An aspartate stands out on the first helix of Caenorhabditis elegans profilin-1, a negative charge among uncharged and mostly small neighbors. The site considered here comprises this helix, the C-terminal helix, and nearby loops and strands.

Target sequence: MSGWNAYIDTMTAAAPSIKRCAIVGAADGSVWARTEADNVFKASEEELKTFVALFNDVTQVPAKGADIEGVHYVVPRTEESLIFGKKENTGFFAVKTKSAVLIAVYEGPNEVAAQVRKAVESMQTYLNNAGY

Starting nanobody: QLQLQESGPGLVKPSETLSLTCTVSGGSVNSPHYVWGWIRQPPGKGLEWIGHIVFIGLARYNPSLENRVTISVDTSKNQFSLKLSSVTAADTAVYYCARGKASRRFTHPDLRAYRGQGTLVTVSS

Computed backbone of the complex, before any changes:
Amino acid sequence: MSGWNAYIDTMTAAAPSIKRCAIVGAADGSVWARTEADNVFKASEEELKTFVALFNDVTQVPAKGADIEGVHYVVPRTEESLIFGKKENTGFFAVKTKSAVLIAVYEGPNEVAAQVRKAVESMQTYLNNAGY
Amino acid sequence: QLQLQESGPGLVKPSETLSLTCTVSGGSVNSPHYVWGWIRQPPGKGLEWIGHIVFIGLARYNPSLENRVTISVDTSKNQFSLKLSSVTAADTAVYYCARGKASRRFTHPDLRAYRGQGTLVTVSS
């Protein structure tokens, strides 16, 4: 078990509506950790490289949406270090830290989206304070 | 050698708030590997999971208690705490703080392996 897998376990233990999640390098999308086994986060290296590059200019993302795990999401809005994507009854939150991007894919109505956002933002804060 | 020590009042009046603190030594609450939890054992009954918290401050609770329970973590003091409001005689129990492994596969982690000695809290007038 890599040291980064524990952070995946922490987020999913805290926010059970998270179906899949990953921590990837902010520069290149390399996978540091992801959900495995029966809930594998299935995004290609090329897709992740394209995805993390969205944070280079988040203002362009709402116009074109975002793709992760081969799924196209509408992006209603972004913040400097956060991208929110929606498709039907599913969505994702992605947040950027100094060195990483945290991606959490969830299922459920908007009521649970706030729980997922809180989980990824709490981890974002922790990682930034730890120098990642 | 991880040590967990419960502290707090042993007697609480009905309708008031039960408040306990767990002090952790020999390890750190600021760890992504673990959850920090509370369990209790009412007289003559089995262990009941109350809830747990991860180091980033997010908690999960037993649905039967969630309207009355708050668990928090203070990483600067290496402590985590339990507050259970509006107590009744049914809340009389031995309360244990505990450490479990973080895992997405369980609604509550197995908290039996690493727990404190327990503290009896009696709810009485």
């Amino acid at each position: 078990m890599s040291g980064w897998n524990a952070y995946i376990d922490t987020m999913t233990a805290a926010a059970p509506s998270i179906k899949r999640c990953a921590i990837v390098g902010a520069a290149d999308g390399s996978v540091w950790a992801r959900t495995e086994a029966d809930n594998v986060f299935k995004a290609s290296e090329e897709e992740l490289k394209t995805f993390v590059a969205l944070f280079n200019d988040v203002t362009q993302v709402p116009a074109k949406g975002a793709d992760i795990e081969g799924v196209h999401y509408v992006v209603p809005r972004t913040e400097e270090s956060l991208i929110f994507g929606k498709k039907e009854n599913t969505g994702f939150f992605a947040v950027k830290t100094k060195s990483a991007v945290l991606i959490a894919v969830y299922e459920g109505p908007n009521e649970v989206a706030a729980q997922v956002r809180k989980a990824v933002e709490s981890m974002q804060t922790y990682l930034n304070n730890a120098g990642y | 050698q991880l040590q967990l020590q419960e502290s707090g009042p042993g007697l609480v009046k009905p309708s008031e708030t039960l408040s306990l603190t767990c002090t952790v030594s020999g390890g750190s609450v600021n760890s992504p590997h673990y959850v920090w939890g509370w369990i209790r054992q009412p007289p003559g009954k089995g262990l009941e999971w109350i809830g747990h918290i991860v180091f980033i401050g997010l908690a999960r609770y037993n649905p039967s208690l969630e309207n009355r329970v708050t668990i928090s973590v203070d990483t600067s003091k290496n402590q985590f705490s339990l507050k259970l409001s509006s107590v009744t005689a049914a809340d009389t129990a031995v309360y244990y703080c505990a450490r479990g492994k973080a895992s997405r596969r369980f609604t509550h982690p197995d908290l039996r392996a690493y727990r404190g000695q327990g503290t009896l809290v009696t709810v009485s007038s």

Each chain is numbered sequentially, without antibody conventions, and all replacements are in the nanobody. Every structure and outcome described is computed rather than measured.

The starting nanobody, which has no reliably modelled binding pose, is the current lead. The first candidate puts threonine in place of Val54 and asparagine in place of Arg60 in CDR2, with alanine in place of Gly100 in CDR3. It is inferior by the score. Its pose is also uncertain, so contacts cannot explain the result.

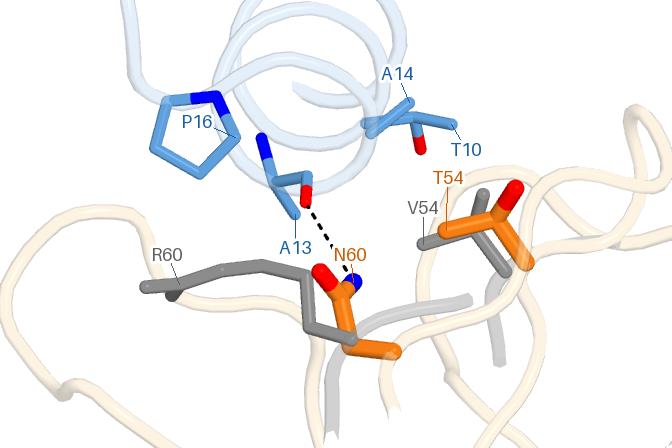
Thr54 and Asn60 (new, orange) in place of valine and arginine (old, gray), with target Thr10, Ala13, Ala14 and Pro16 (blue). Throughout, dashed lines are the polar contacts of just the one model drawn; only those that persist from model to model count as bonds in the text.

Threonine in place of Val54 is next tried alone, again with no established contacts for comparison. Predicted affinity decreases, and the pose remains unresolved. Threonine resembles valine but exchanges a methyl for a hydroxyl, so the position may prefer a nonpolar group.

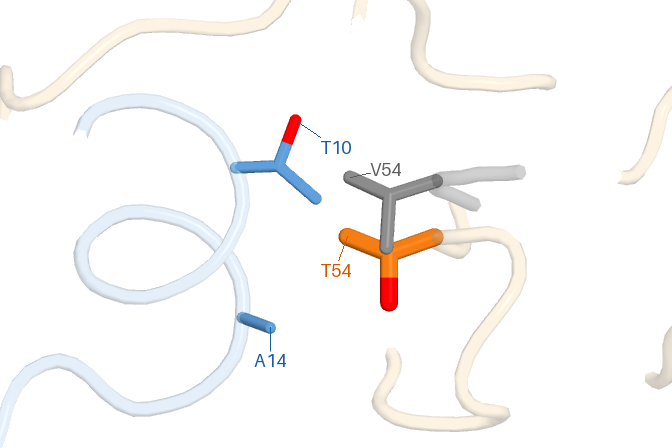
Threonine in place of Val54, near target Thr10 and Ala14.

Another candidate has arginine in place of Asn30 in CDR1, with lysine in place of Arg104 and glycine in place of His108 in CDR3. It is superior by the score and becomes the current lead. A defined pose appears, in which Arg30 hydrogen-bonds to target Tyr126, while Lys104 and Gly108 make no persistent contact. That bond may help, but the three effects cannot be separated.

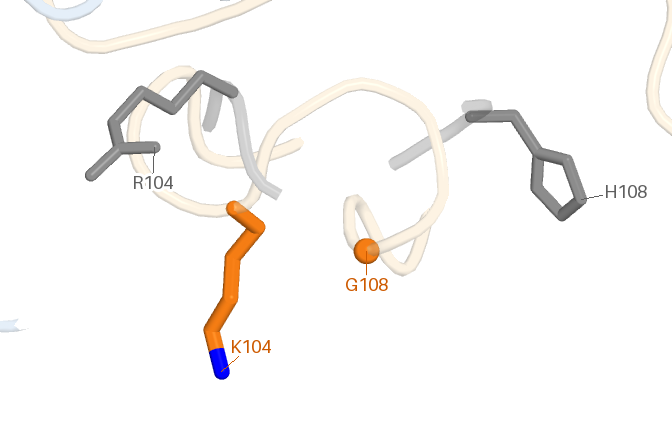
Lysine in place of Arg104 and glycine in place of His108, with the old binder superimposed on the new pose.

In CDR2, His52 grazes target Ala13, Phe55 lies against target Tyr7, Thr10 and Tyr126, and Arg60 rests on target Pro16. Leucine in place of His52, tyrosine in place of Phe55 and leucine in place of Arg60 are together predicted to be strongly deleterious. The pose becomes unreliable, leaving the responsible replacement unidentified.

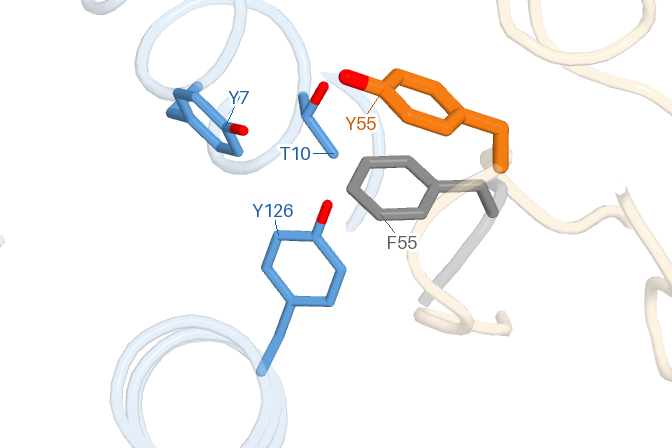
Tyrosine in place of Phe55, with target Tyr7, Thr10 and Tyr126.

Arginine in place of Lys104 exchanges one positive side chain for another at a position lacking a stable target partner. It is expected to reduce affinity. No dependable pose remains to explain why, and the current lead keeps lysine.

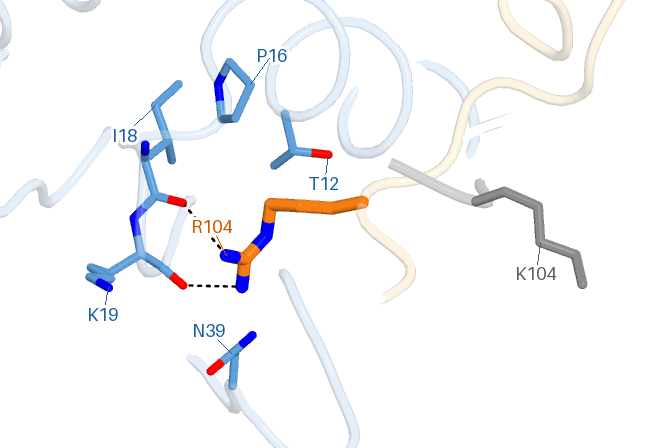
Arginine in place of Lys104, with the old binder overlaid on the new pose near target Thr12, Pro16, Ile18, Lys19 and Asn39.

The next candidate carries tryptophan in place of Phe55, asparagine in place of Ala102 and histidine in place of Arg105. Phe55 adjoins the target's tyrosines, while in CDR3 Ala102 contacts target Asp9 and Arg105 brushes target Asn39. Predicted affinity decreases sharply. The nanobody can no longer be placed reliably, perhaps because the larger side chains at 55 and 102 crowd the first helix.

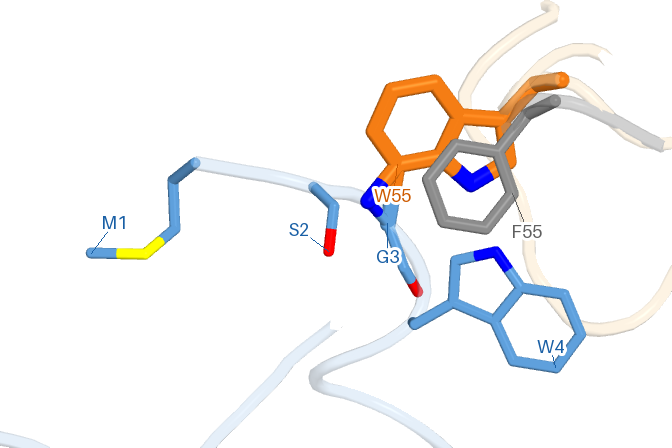
Tryptophan in place of Phe55, with the old binder overlaid on the new pose near target Met1, Ser2, Gly3 and Trp4.

Glycine in place of His33 is combined with arginine in place of Lys104 and tyrosine in place of Arg105. His33, in CDR1, leans on target Ala6, whereas the other two make little or no contact. The combination is predicted to improve binding and becomes the current lead.

The Gly33 backbone hydrogen-bonds to the backbone of target Ala6 and to target Thr10, which loses its bond to the nanobody's Pro32. Arg104 meets target Asn5 and Ile8 and engages target Asp9 through a salt bridge and a backbone hydrogen bond. Tyr105 covers target Glu36 and Ala37, and Val54 reaches target Ala14. Removing the histidine side chain may let the helix approach more closely. Since Arg104 alone is unfavorable, its value apparently depends on the accompanying replacements.

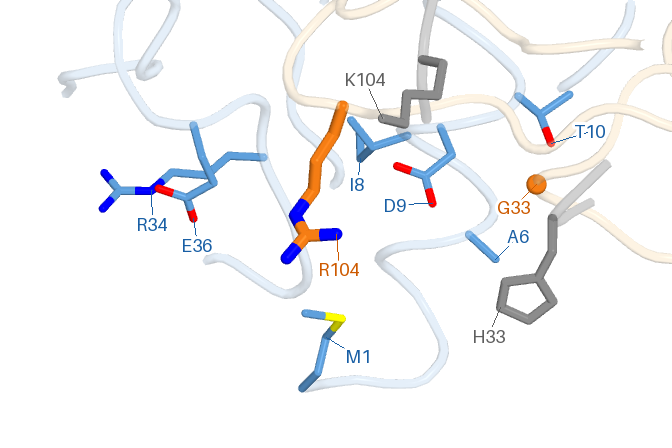
Arginine in place of Lys104 and glycine in place of His33, with the old binder overlaid on the new pose near target Ala6, Ile8, Asp9, Thr10 and Glu36.

Tyrosine in place of Phe55, now alone, adds a hydroxyl to the ring that contacts target Tyr7, Thr10 and Tyr126. This is predicted to impair binding. The ring retains only Tyr126, although His52 gains a hydrogen bond to the backbone of target Ala13. The hydroxyl probably fits poorly between the helices and displaces the ring.

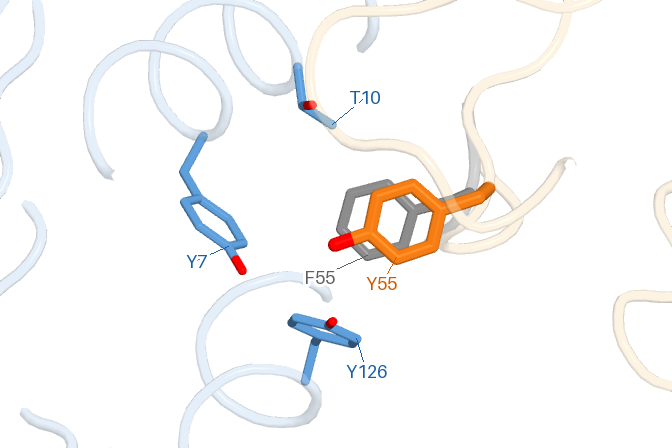
Tyrosine in place of Phe55, beside target Tyr7, Thr10 and Tyr126.

Asparagine in place of Arg60 shortens and neutralizes the side chain lying on target Pro16. Predicted affinity increases greatly, and this candidate becomes the current lead. Asn60 keeps the proline contact and hydrogen-bonds to the backbone of target Ala13 and Ala14. Carbonyls at the end of a helix lack their usual partners, and a short amide seems well suited to reach them. The same replacement does not rescue the first candidate, whose sequence differs elsewhere.

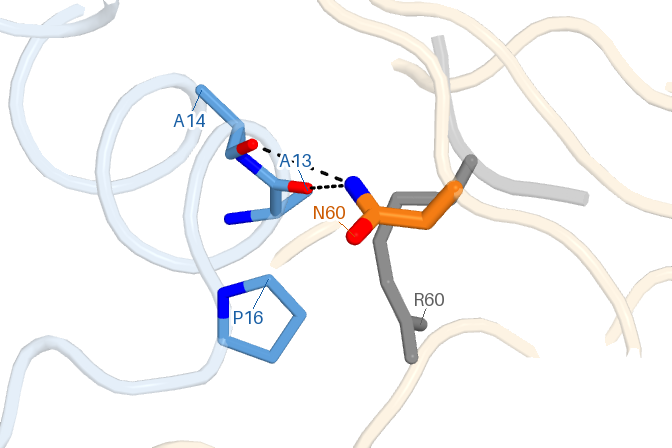
Asparagine in place of Arg60, with target Ala13, Ala14 and Pro16.

A further candidate has valine in place of Arg30, phenylalanine in place of Asn60 and asparagine in place of Arg104. Arg30 now only skims target Tyr126, and Asn60 bonds to the helix end. Arg104 contacts target Asn5, Ile8, Arg34 and Glu36, with its backbone bonding to Asp9 and Glu36. The candidate is far inferior by the score and has no trustworthy pose. Lost interactions at 60 and 104 are plausible causes.

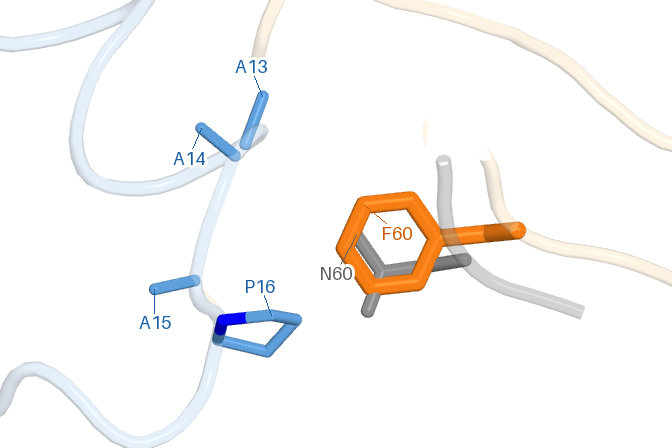
Phenylalanine in place of Asn60, near target Ala13 through Pro16.

Lysine in place of Ser103 alters a CDR3 residue whose backbone hydrogen-bonds to target Thr12. It is predicted to be neutral and is not retained. Lys103 makes only glancing contact with target Ala13. Arg104 leaves target Asn5 and Ile8 for Thr12 and hydrogen bonds to the backbone of Ile18 and Lys19, while the nanobody's Ile56 loses target Tyr126. The gains and losses appear to cancel.

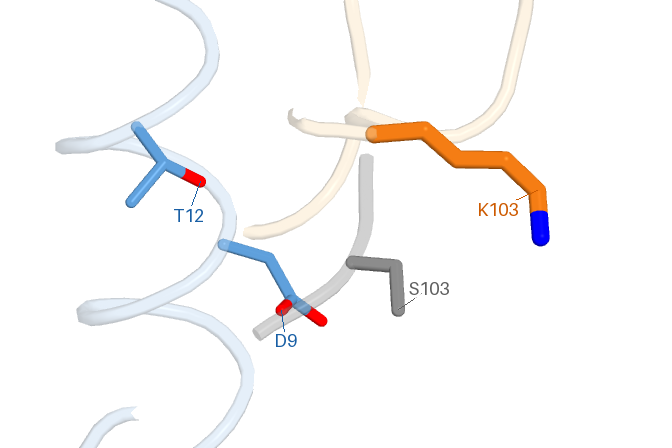
Lysine in place of Ser103, with target Asp9 and Thr12.

Histidine in place of Gly33, arginine in place of Asn60 and serine in place of Tyr105 alter two residues bonded to the target's first helix and the ring covering its Glu36 and Ala37. They are expected to reduce affinity severely. The pose becomes indeterminate, plausibly because all three binding loops are disturbed at once.

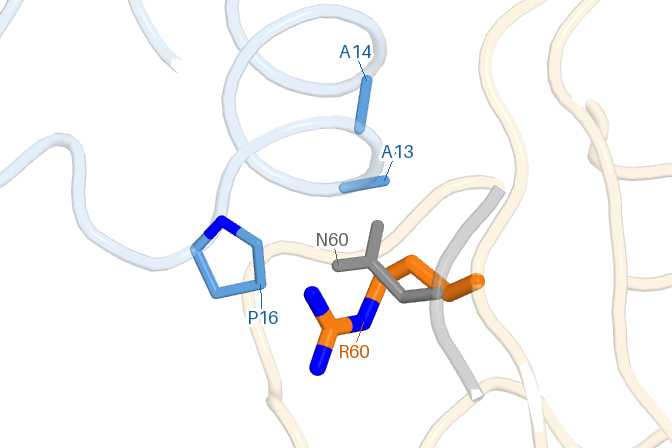
Arginine in place of Asn60, near target Ala13, Ala14 and Pro16.

Phenylalanine in place of Gly33 adds a ring where the backbone bonds to target Ala6 and Thr10. It is predicted to be highly deleterious. Phe33 touches Ala6 but lacks those bonds, and Arg104 loses its backbone bonds to target Asp9 and Glu36. New contacts from the nanobody's Pro32, His52 and Leu58 do not compensate. Like histidine, the ring probably holds CDR1 away from the helix.

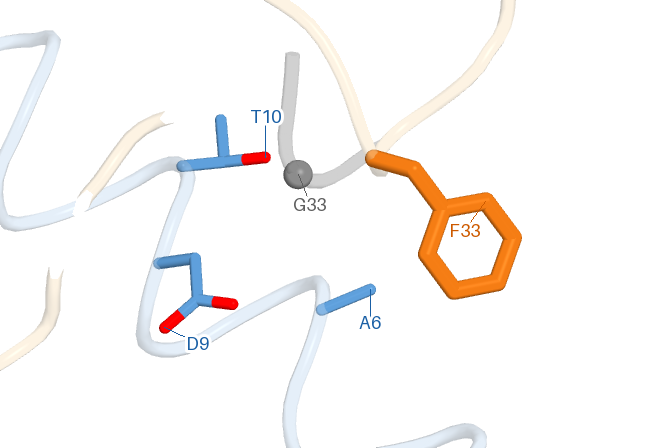
Phenylalanine in place of Gly33, with target Ala6, Asp9 and Thr10.

Methionine in place of Val54 lengthens a side chain nestled against target Thr10, Ala13 and Ala14. Predicted affinity decreases steeply, and no convincing pose is found. Taken with the threonine result, this suggests that the position needs to be compact as well as nonpolar.

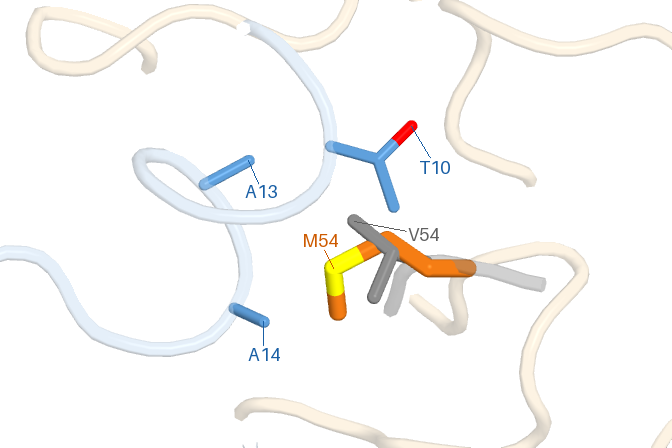
Methionine in place of Val54, with target Thr10, Ala13 and Ala14.

Histidine in place of Gly108 restores the starting residue at a CDR3 position without lasting target contact. It is predicted to be slightly beneficial and joins the current lead. Histidine has no consistent target partner either, so contacts do not explain the small gain.

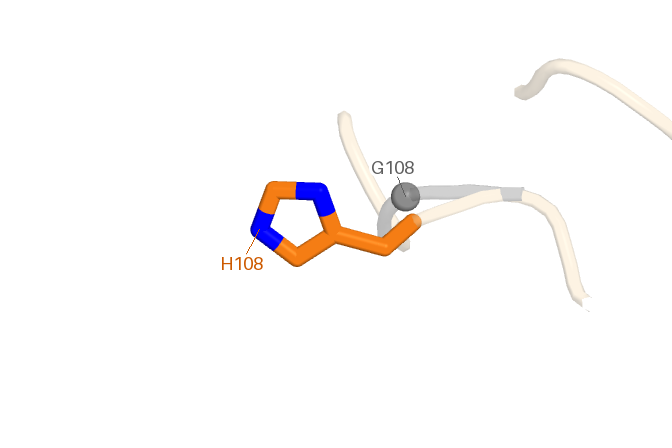
Histidine in place of Gly108, with no target residue close enough to show.

Tyrosine in place of Leu58 enlarges a CDR2 residue that spans target Ala14, Lys118 and Ala119. It is predicted to impair binding greatly. Tyr58 keeps those contacts and adds hydrogen bonds to target Ser122 and the backbone of Lys118 and Ala119, while Arg104 regains its salt bridge with target Asp9. However, Asn60 loses target Ala13 and Pro16, and Ile56 loses target Thr10. The ring may make its own contacts at the expense of more valuable ones nearby.

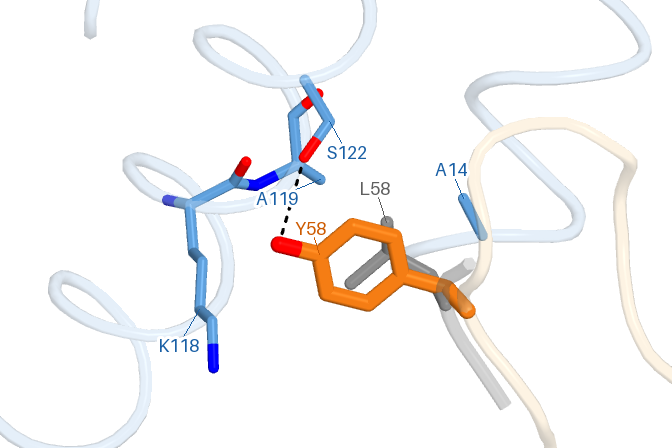
Tyrosine in place of Leu58, with target Ala14, Lys118, Ala119 and Ser122.

Another candidate combines asparagine in place of Arg30, phenylalanine in place of Gly33 and arginine in place of Asn60. Arg30 lightly touches target Tyr126, Gly33 bonds to target Ala6 and Thr10, and Asn60 bonds to target Ala13. The result is much inferior by the score. Asn30 still skims the tyrosine, but Phe33 and Arg60 merely rest on target Ala6 and Pro16, respectively, and Lys101 loses its salt bridge with target Asp9. Despite new hydrogen bonds elsewhere, the outcome agrees with the single replacements at 33 and 60.

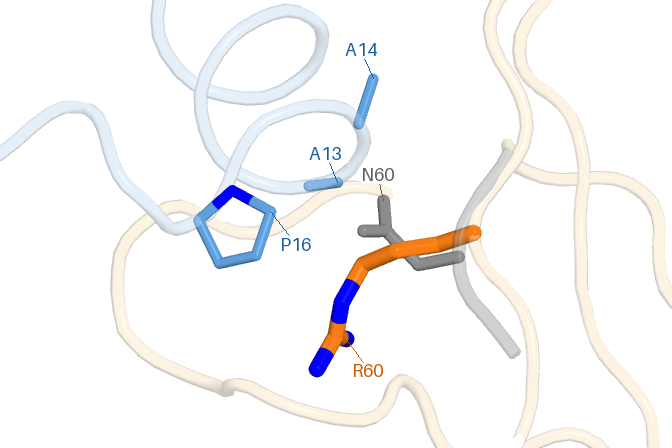
Arginine in place of Asn60, beside target Ala13, Ala14 and Pro16.

The best design overall is the lead that acquires His108. It differs from the start by Arg30, Gly33, Asn60 and Tyr105, is far superior by the score, and has a confidently predicted interface.

Its sequence: QLQLQESGPGLVKPSETLSLTCTVSGGSVRSPGYVWGWIRQPPGKGLEWIGHIVFIGLANYNPSLENRVTISVDTSKNQFSLKLSSVTAADTAVYYCARGKASRYFTHPDLRAYRGQGTLVTVSS

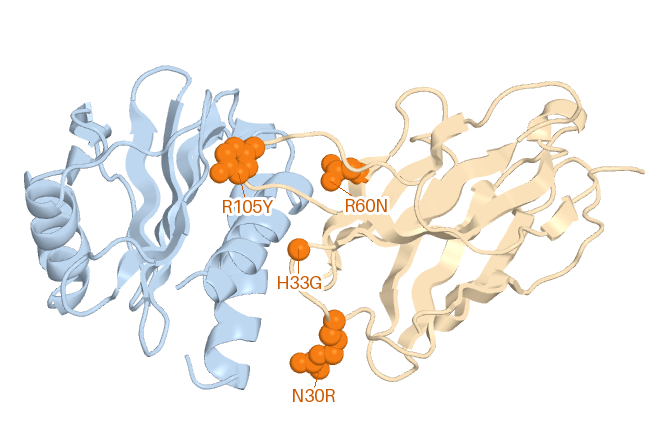
The whole final complex, with the target pale blue, the nanobody pale orange and side chains that differ from the start as orange spheres.

The predictions favor a binder that fits closely along this target's first helix. Glycine at 33 appears to permit backbone hydrogen bonding, and asparagine at 60 supplies a short polar group at the helix end. Between them, the preferred CDR2 surface is hydrophobic, with compact Val54 on the first helix and Phe55, Ile56 and Leu58 bridging to the C-terminal helix.

In CDR3, the favored design pairs Lys101 with target Asp9, sets Arg104 and aromatic Tyr105 against the target loop around Glu36, and rests Phe106 near target Ile18 and Lys19, although no candidate isolates a benefit from these residues. The predictions disfavor rings at 33, added length or polarity at 54, tyrosine at 55 or 58, and large side chains at 60. Extra hydrogen bonds are not expected to enhance affinity when they cost the close fit to the first helix.